How do you cover a largely hydrophobic patch while also satisfying the backbone and polar groups along its edges? That is the problem at this site on a STAS/SEC14 domain-containing protein from Sorangium.

Target sequence: MTKPSMLFDTTEHVLIAVHGREPPSDEEWESYMQAAGSLPPTCTKTLVVTAGGGPNAKQRASINDYVSKTALTVAICTDALLVRQIGTALSWFNPRVKAFRGSDVVAALRYLEITGPEAAEVQHKVTKMRLEIEGRPSRAPR

The 66-residue, three-helix minibinder starts as: SELAFQFGILMYVYALEKLEGEEARRLMREVEEIIREIKSGKTSREEIMRKLRELLRKIKEVVDRN

The two are predicted to dock like this:
């Protein structure tokens, strides 16, 4: 049984990408890029949640094209401290991208101006995808 | 575009933060210095952007090599 390294899903306004600890496989990344290229016009927000993984060099080269075509605003949930520090500093110029703590999906959604039922849907999908990637049991006695 | 540039900075700083070695540590200090310079307000937006473009180029060379 093979755990995915990355999963994605969508809501009406948000493209959601959840990374584990490894870069996505080429197949996972290609599937994600295809989905990003097919989004309805209302889907202008991107939420990235990572446990430490992220795109490899080849995948990074493709992102500039994707971001310019599909997203107006991006939120990134990560425990990488320097990323959050530079992200905060950059928000002063044109706040199109912002970084948050890895656990702080609620603050990220607030930044993306996603509220109500859609916010709950996003949170549910993030939790589900993280479980599929991490493989953690929810609550296990011994 | 400016969104793509800003996202690229975060993505490459993310990858840089995971690397070991003297070269990666030196670049991380450069990132810290530019953050302080931005916060100080003493440097124009145009000069900060120029420094960020040069820094991003350096980071890409190191990160993409690995």
């Amino acid at each position: 049984m093979t755990k995915p390294s990355m999963l994605f899903d969508t809501t009406e306004h948000v493209l959601i990408a959840v990374h584990g600890r490894e870069p996505p496989s080429d197949e996972e990344w290609e599937s994600y890029m295809q989905a990003a290229g097919s989004l309805p016009p209302t889907c202008t927000k991107t939420l990235v949640v990572t446990a430490g993984g992220g795109p490899n060099a080849k995948q990074r080269a493709s992102i500039n094209d994707y971001v310019s075509k599909t997203a107006l605003t991006v939120a990134i949930c990560t425990d990488a401290l320097l990323v959050r520090q530079i992200g905060t500093a950059l928000s002063w110029f044109n706040p199109r991208v912002k970084a948050f703590r890895g656990s702080d999906v609620v603050a990220a959604l607030r930044y993306l101006e996603i509220t109500g039922p859609e916010a709950a849907e996003v949170q549910h999908k993030v939790t589900k995808m993280r479980l599929e990637i991490e493989g953690r049991p929810s609550r296990a006695p011994r | 575009s400016e969104l793509a540039f800003q996202f690229g900075i975060l993505m490459y700083v993310y990858a840089l933060e995971k690397l070991e070695g003297e070269e990666a540590r030196r670049l991380m200090r450069e990132v810290e210095e530019i953050i302080r310079e931005i916060k100080s307000g003493k440097t124009s937006r145009e000069e900060i952007m120029r420094k960020l473009r040069e820094l991003l180029r350096k980071i890409k060379e190191v990160v993409d090599r690995n």

All structures and outcomes here are computed rather than measured, reflecting how a prediction model rates each variant's interface.

The binder's first helix supplies most of the contact, with its second and third helices reaching the target between Leu82 and Phe93. Each trial starts from the best design so far, the parent sequence.

Trial 1 makes the replacement F7L, and computed binding is essentially unchanged. In the binder's first helix, Phe7 rests against the target's Ile63, Val67, Val74 and Ile76. Leucine keeps Ile63 and Val74 and trades the others for Tyr66 and Val97, so an aromatic ring appears optional. Phe7 stays.

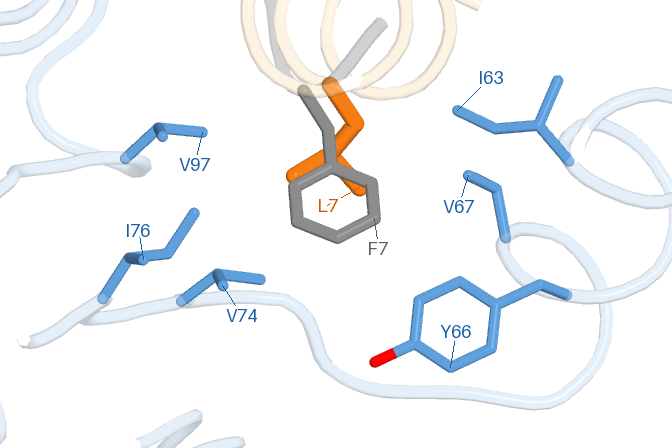
F7L, with the old side chain gray, the new one orange, and target residues including Ile63, Val67 and Val74 blue. Each close-up shows one of several predicted models, with close polar atoms joined by dashes; the description keeps to bonds found in a majority of the models.

Trial 2 combines F7I, E17M and I35F, and computed binding goes down sharply. In the parent sequence, Glu17 hydrogen-bonds to the target backbone at Leu81 and Leu82, while Ile35 in the second helix meets the target's Gln85 and Ile86. Methionine cannot reproduce those hydrogen bonds, but the variant has no reliable predicted placement, so the cause remains open.

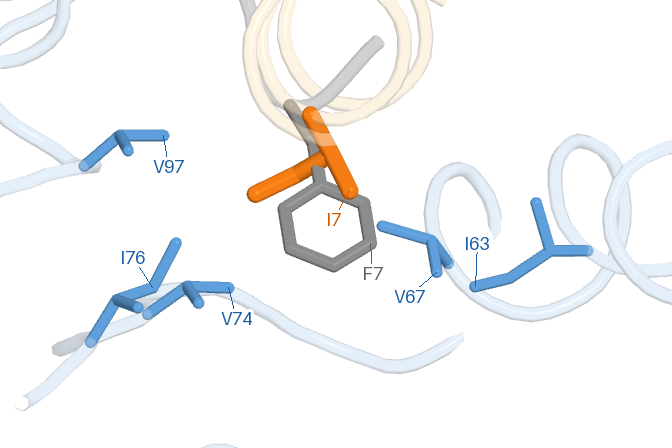
F7I among the target's Ile63, Val67, Val74, Ile76 and Val97.

With F7Y, K39G and D64L in trial 3, computed binding goes down a long way. Tyr7 keeps the target's Ile63 and Ile76 but loses Val67 and Val74. Gly39 gives up the second helix's lysine contact with target Trp92, and Leu64 removes the third helix's salt bridge to target Arg60. A hydroxyl among hydrocarbons may be costly, though any of these replacements could contribute.

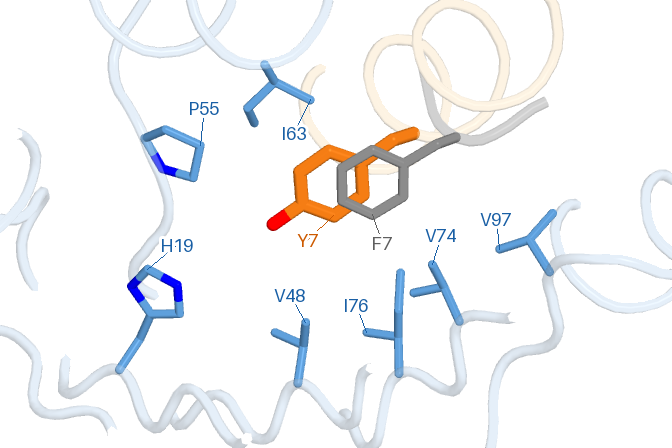
F7Y with target residues including Ile63, Val74 and Ile76.

Trial 4 tests L52V in the third helix, and computed binding goes down. Leu52 only grazes the target's Ile86 and Leu90, and valine grazes just Leu90. Farther away, binder Glu17 loses its hydrogen bond to the target's Leu81 backbone and its packing against Leu82. Leucine may therefore help hold the binder's helices in position.

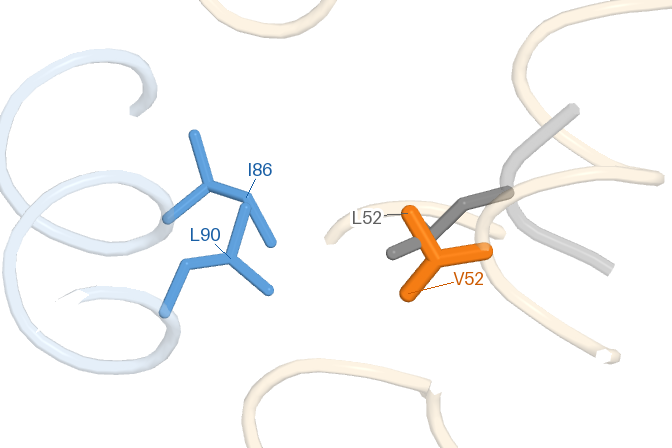
L52V beside the target's Ile86 and Leu90.

Trial 5 tests M49I in the same helix, and computed binding goes up. Neither side chain touches the target consistently, so the contacts do not explain the gain. A less flexible hydrophobic residue might settle the bundle better. Ile49 enters the parent sequence.

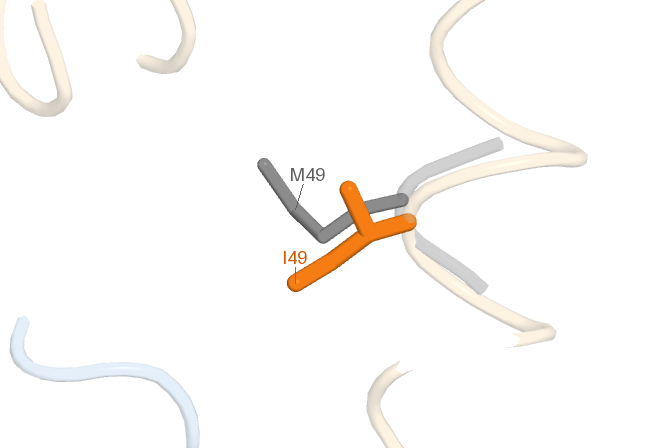
M49I, with no target residue near enough to be drawn.

For G8Q in trial 6, computed binding stays about level. Glutamine extends from the first helix to lie against the target's Asn64, which glycine hardly reaches. Binder Tyr12 gains a hydrogen bond to that asparagine, while binder Ile38 loses target Trp92. The exchanges bring no clear benefit, and Gly8 stays.

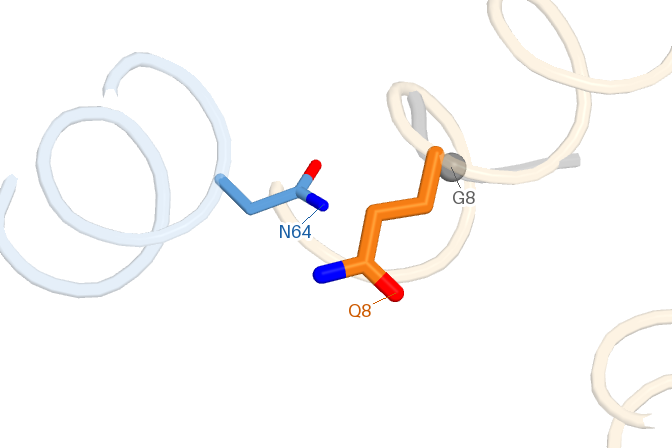
G8Q next to the target's Asn64.

Trial 7 reverses a charge in the third helix with R45E, and computed binding goes down. Both side chains lie against the target's Phe93, so no lost contact accounts for it. One plausible reason is that an aromatic face suits a positive neighbour better than a carboxylate.

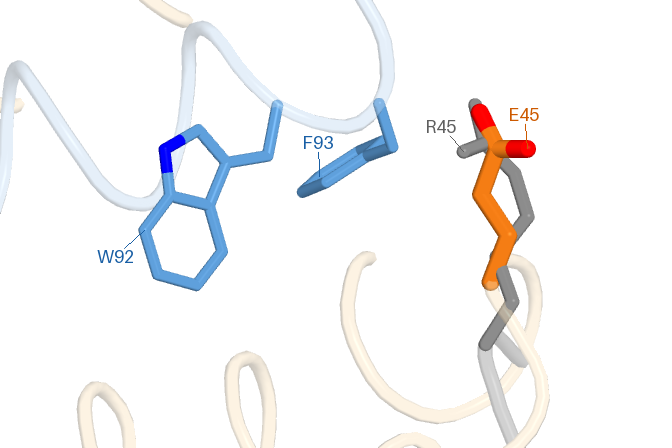
R45E near the target's Trp92 and Phe93.

A4E, Q6M and R45G come together in trial 8, where computed binding goes down. In the first helix, Glu4 loosens alanine's contact with target Ser68, and Met6 exchanges a hydrogen bond to the target's Asn94 backbone for packing against Leu90 and Asn94. Gly45 scarcely reaches target Phe93. These effects cannot be separated.

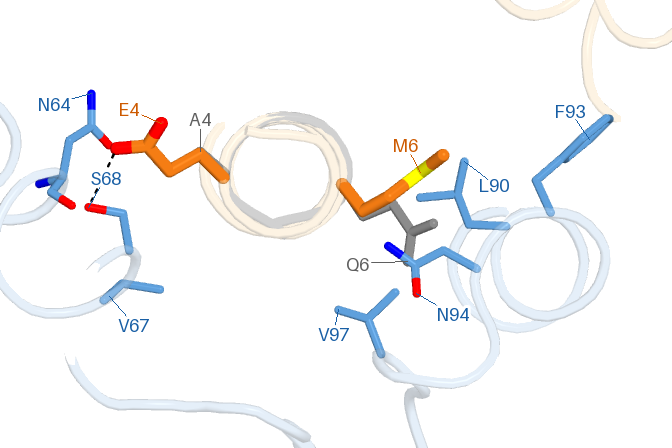
Q6M and A4E with target residues including Ser68, Leu90 and Asn94.

Trial 9 introduces E17R, and computed binding goes down. Arginine still touches the target's Ala80 but loses the packing against Leu82 and the backbone hydrogen bonds at Leu81 and Leu82. Backbone NH groups exposed at the start of a helix welcome a carboxylate, which probably explains why a positively charged donor fits poorly.

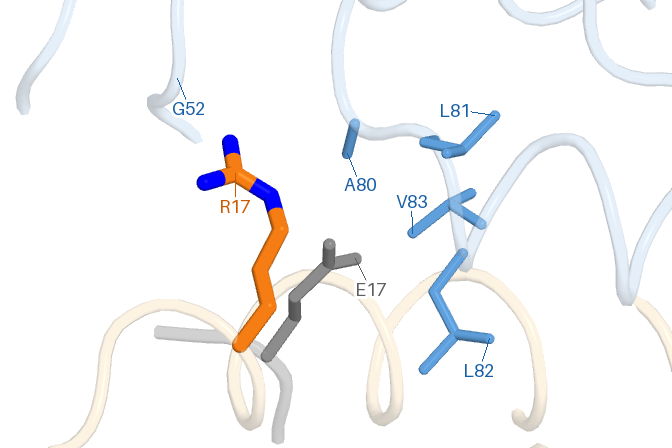
E17R beside the target's Ala80, Leu81, Leu82 and Val83.

In trial 10 the replacements are Y14F, R45Y and D64H, and computed binding goes down. Phe14 preserves tyrosine's packing from the first helix but, lacking the hydroxyl, loses hydrogen bonds to the target's Thr50 and the backbone of Gly52 and Gly53. Tyr45 still meets target Phe93, while His64 drops the salt bridge to target Arg60. The polar losses are plausible causes, though none is tested alone.

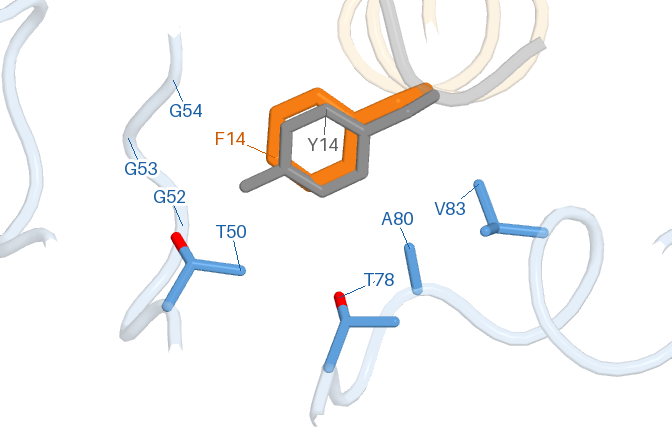
Y14F with target residues including Thr50, Gly52 and Gly53.

Trial 11 removes a side chain with L3G, and computed binding barely moves. Near the binder's N-terminus, Leu3 covers the target's Val67, Leu72 and Arg96, whereas glycine only brushes Asn94 and Val97. Binder Ile49 also picks up target Phe93. The leucine's contacts seem dispensable, but with no gain the parent sequence keeps it.

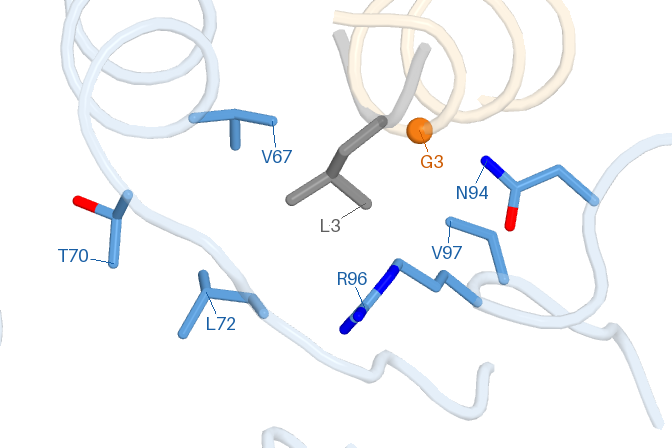
L3G with target residues including Val67, Leu72 and Arg96.

When trial 12 makes the replacement R45F, computed binding goes down steeply. Phenylalanine still sits against the target's Phe93, but binder Gln6 loses its hydrogen bond to the target's Asn94 backbone. Together with R45E, this suggests that position 45 prefers a flexible, positive side chain, even beside an aromatic ring.

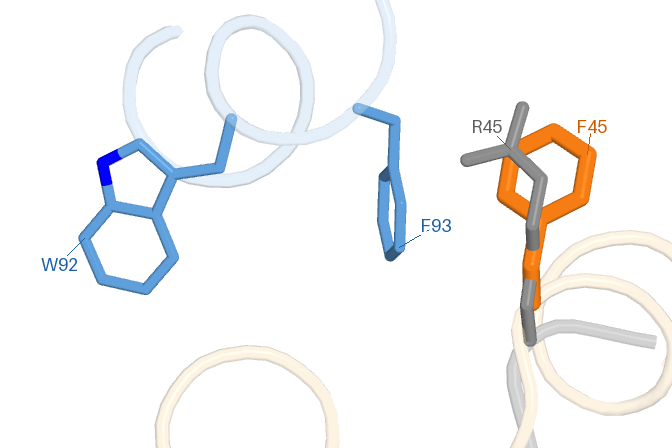
R45F near the target's Trp92 and Phe93.

Trial 13 repeats L52V, now alongside Ile49, and computed binding goes down heavily. Valine actually makes firmer contact with target Leu90 than leucine does. However, binder Glu17 loses its backbone hydrogen bonds to the target's Leu81 and Leu82, along with its packing on Leu82. Both L52V trials disturb Glu17, supporting an indirect role for the leucine.

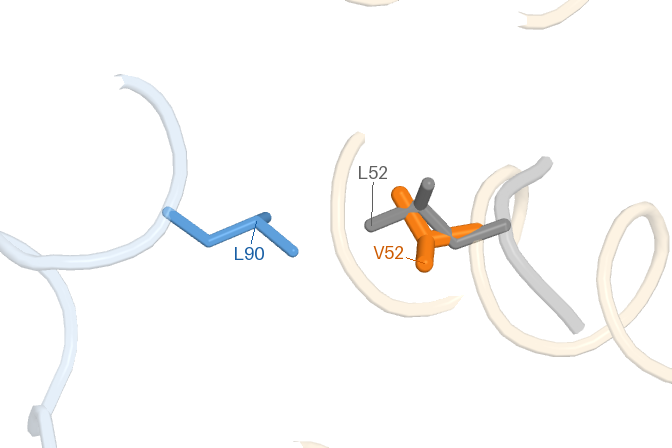
L52V beside the target's Leu90.

Trial 14 places M28K in the second helix, and computed binding goes up. Lysine's hydrocarbon stem can do methionine's job against target Leu82 while leaving its charge available to water. Binder Glu17 gains a hydrogen bond to the target backbone at Val83, and binder Arg45 gains one at Phe93, hinting at better overall seating. Lys28 is carried forward.

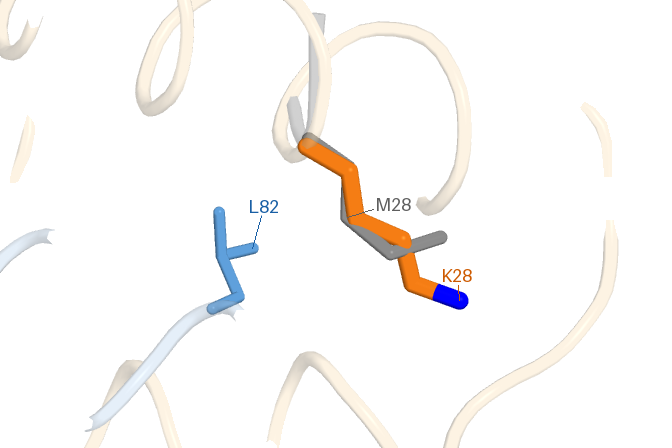
M28K against the target's Leu82.

Trial 15 returns to G8Q on this parent sequence, and computed binding holds roughly steady. Glutamine again makes fuller contact with the target's Asn64, with nothing else shifting. The replacement is not kept.

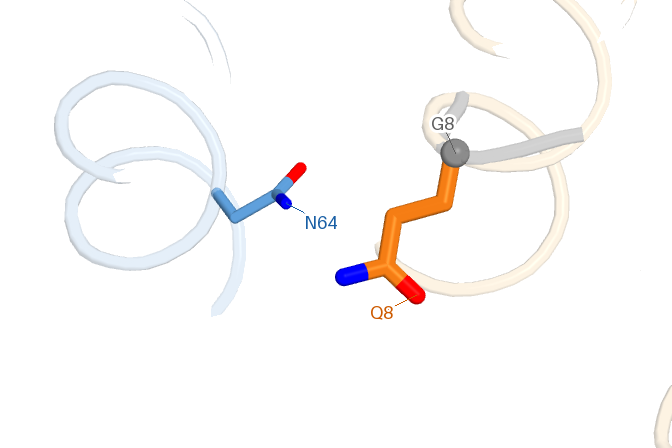
G8Q alongside the target's Asn64.

With E33R in trial 16, computed binding is about the same. Neither residue at this second-helix position makes lasting contact with the target, which probably explains why reversing the charge matters so little. Glu33 stays.

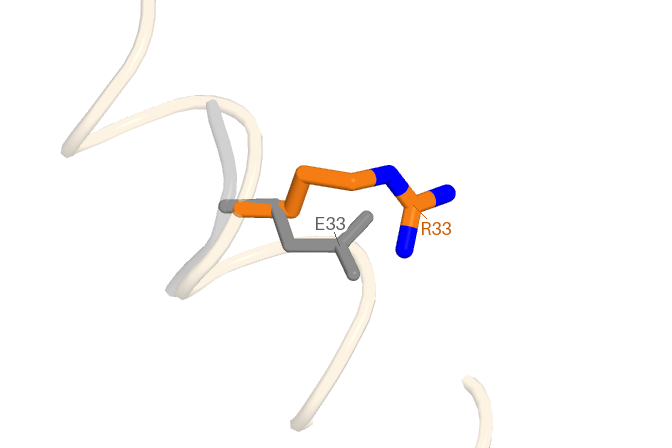
E33R, with no target residue close enough to appear.

Trial 17 combines Q6F, G8Q and R45K, and computed binding goes up substantially. Gln6 only skims the target in this parent sequence, whereas Phe6 settles against its Leu90, Phe93 and Pro95, a hydrophobic surface well suited to a ring. Gln8 meets target Asn64. Lys45 keeps the positive charge and the contact with target Phe93, adds packing against Trp92, and moves the backbone hydrogen bond from Phe93 to Trp92. Since G8Q alone changes little, the other two are likelier contributors, but neither is isolated. All three are kept.

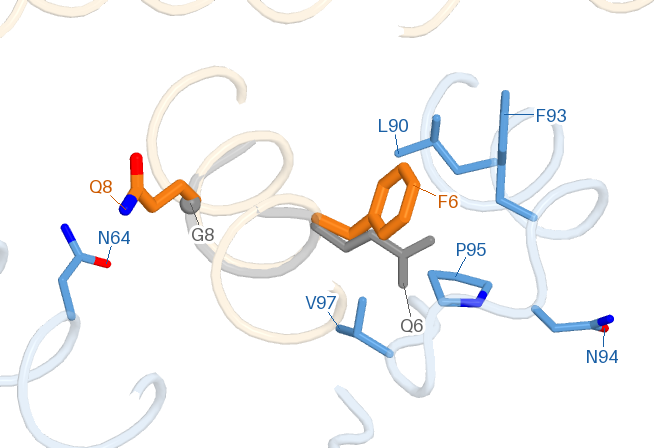
Q6F and G8Q with target residues including Asn64, Leu90, Phe93 and Pro95.

The best design overall carries Q6F, G8Q, M28K, R45K and M49I. Its computed binding is far above that of the start, and its interface is confidently predicted.

Final sequence: SELAFFFQILMYVYALEKLEGEEARRLKREVEEIIREIKSGKTSKEEIIRKLRELLRKIKEVVDRN

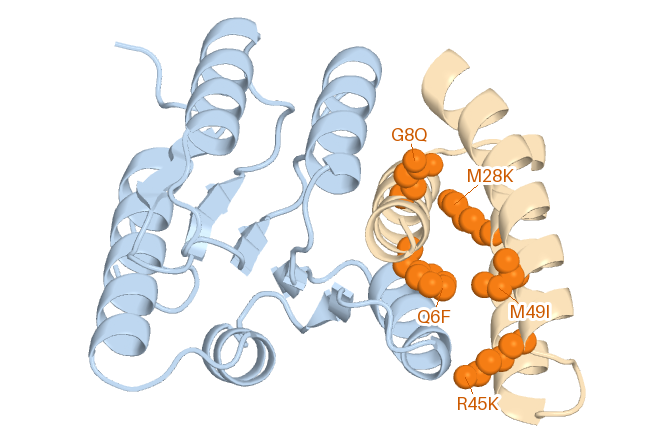
The whole final complex, with the target pale blue, the binder pale orange and the side chains that differ from the start as orange spheres.

For this target, the predictions favor a hydrophobic face on the binder's first helix, built from Phe6, Phe7, Leu10, Met11 and Val13, with leucine also acceptable at position 7. Beside it, the best design keeps polar anchors: Tyr14 bonding to the target's Thr50 and nearby glycines, and a carboxylate at binder position 17 for the target backbone from Leu81 to Val83. Binder Asp64 pairs with target Arg60, although neither it nor Tyr14 is tested alone.

On the other helices, the predictions favor lysine at 28, lysine or arginine at 45 near the target's Trp92 and Phe93, and Ile49 and Leu52 as support. They argue against arginine at 17, glutamate or phenylalanine at 45, and shortening Leu52 to valine, even though that leucine hardly touches the target.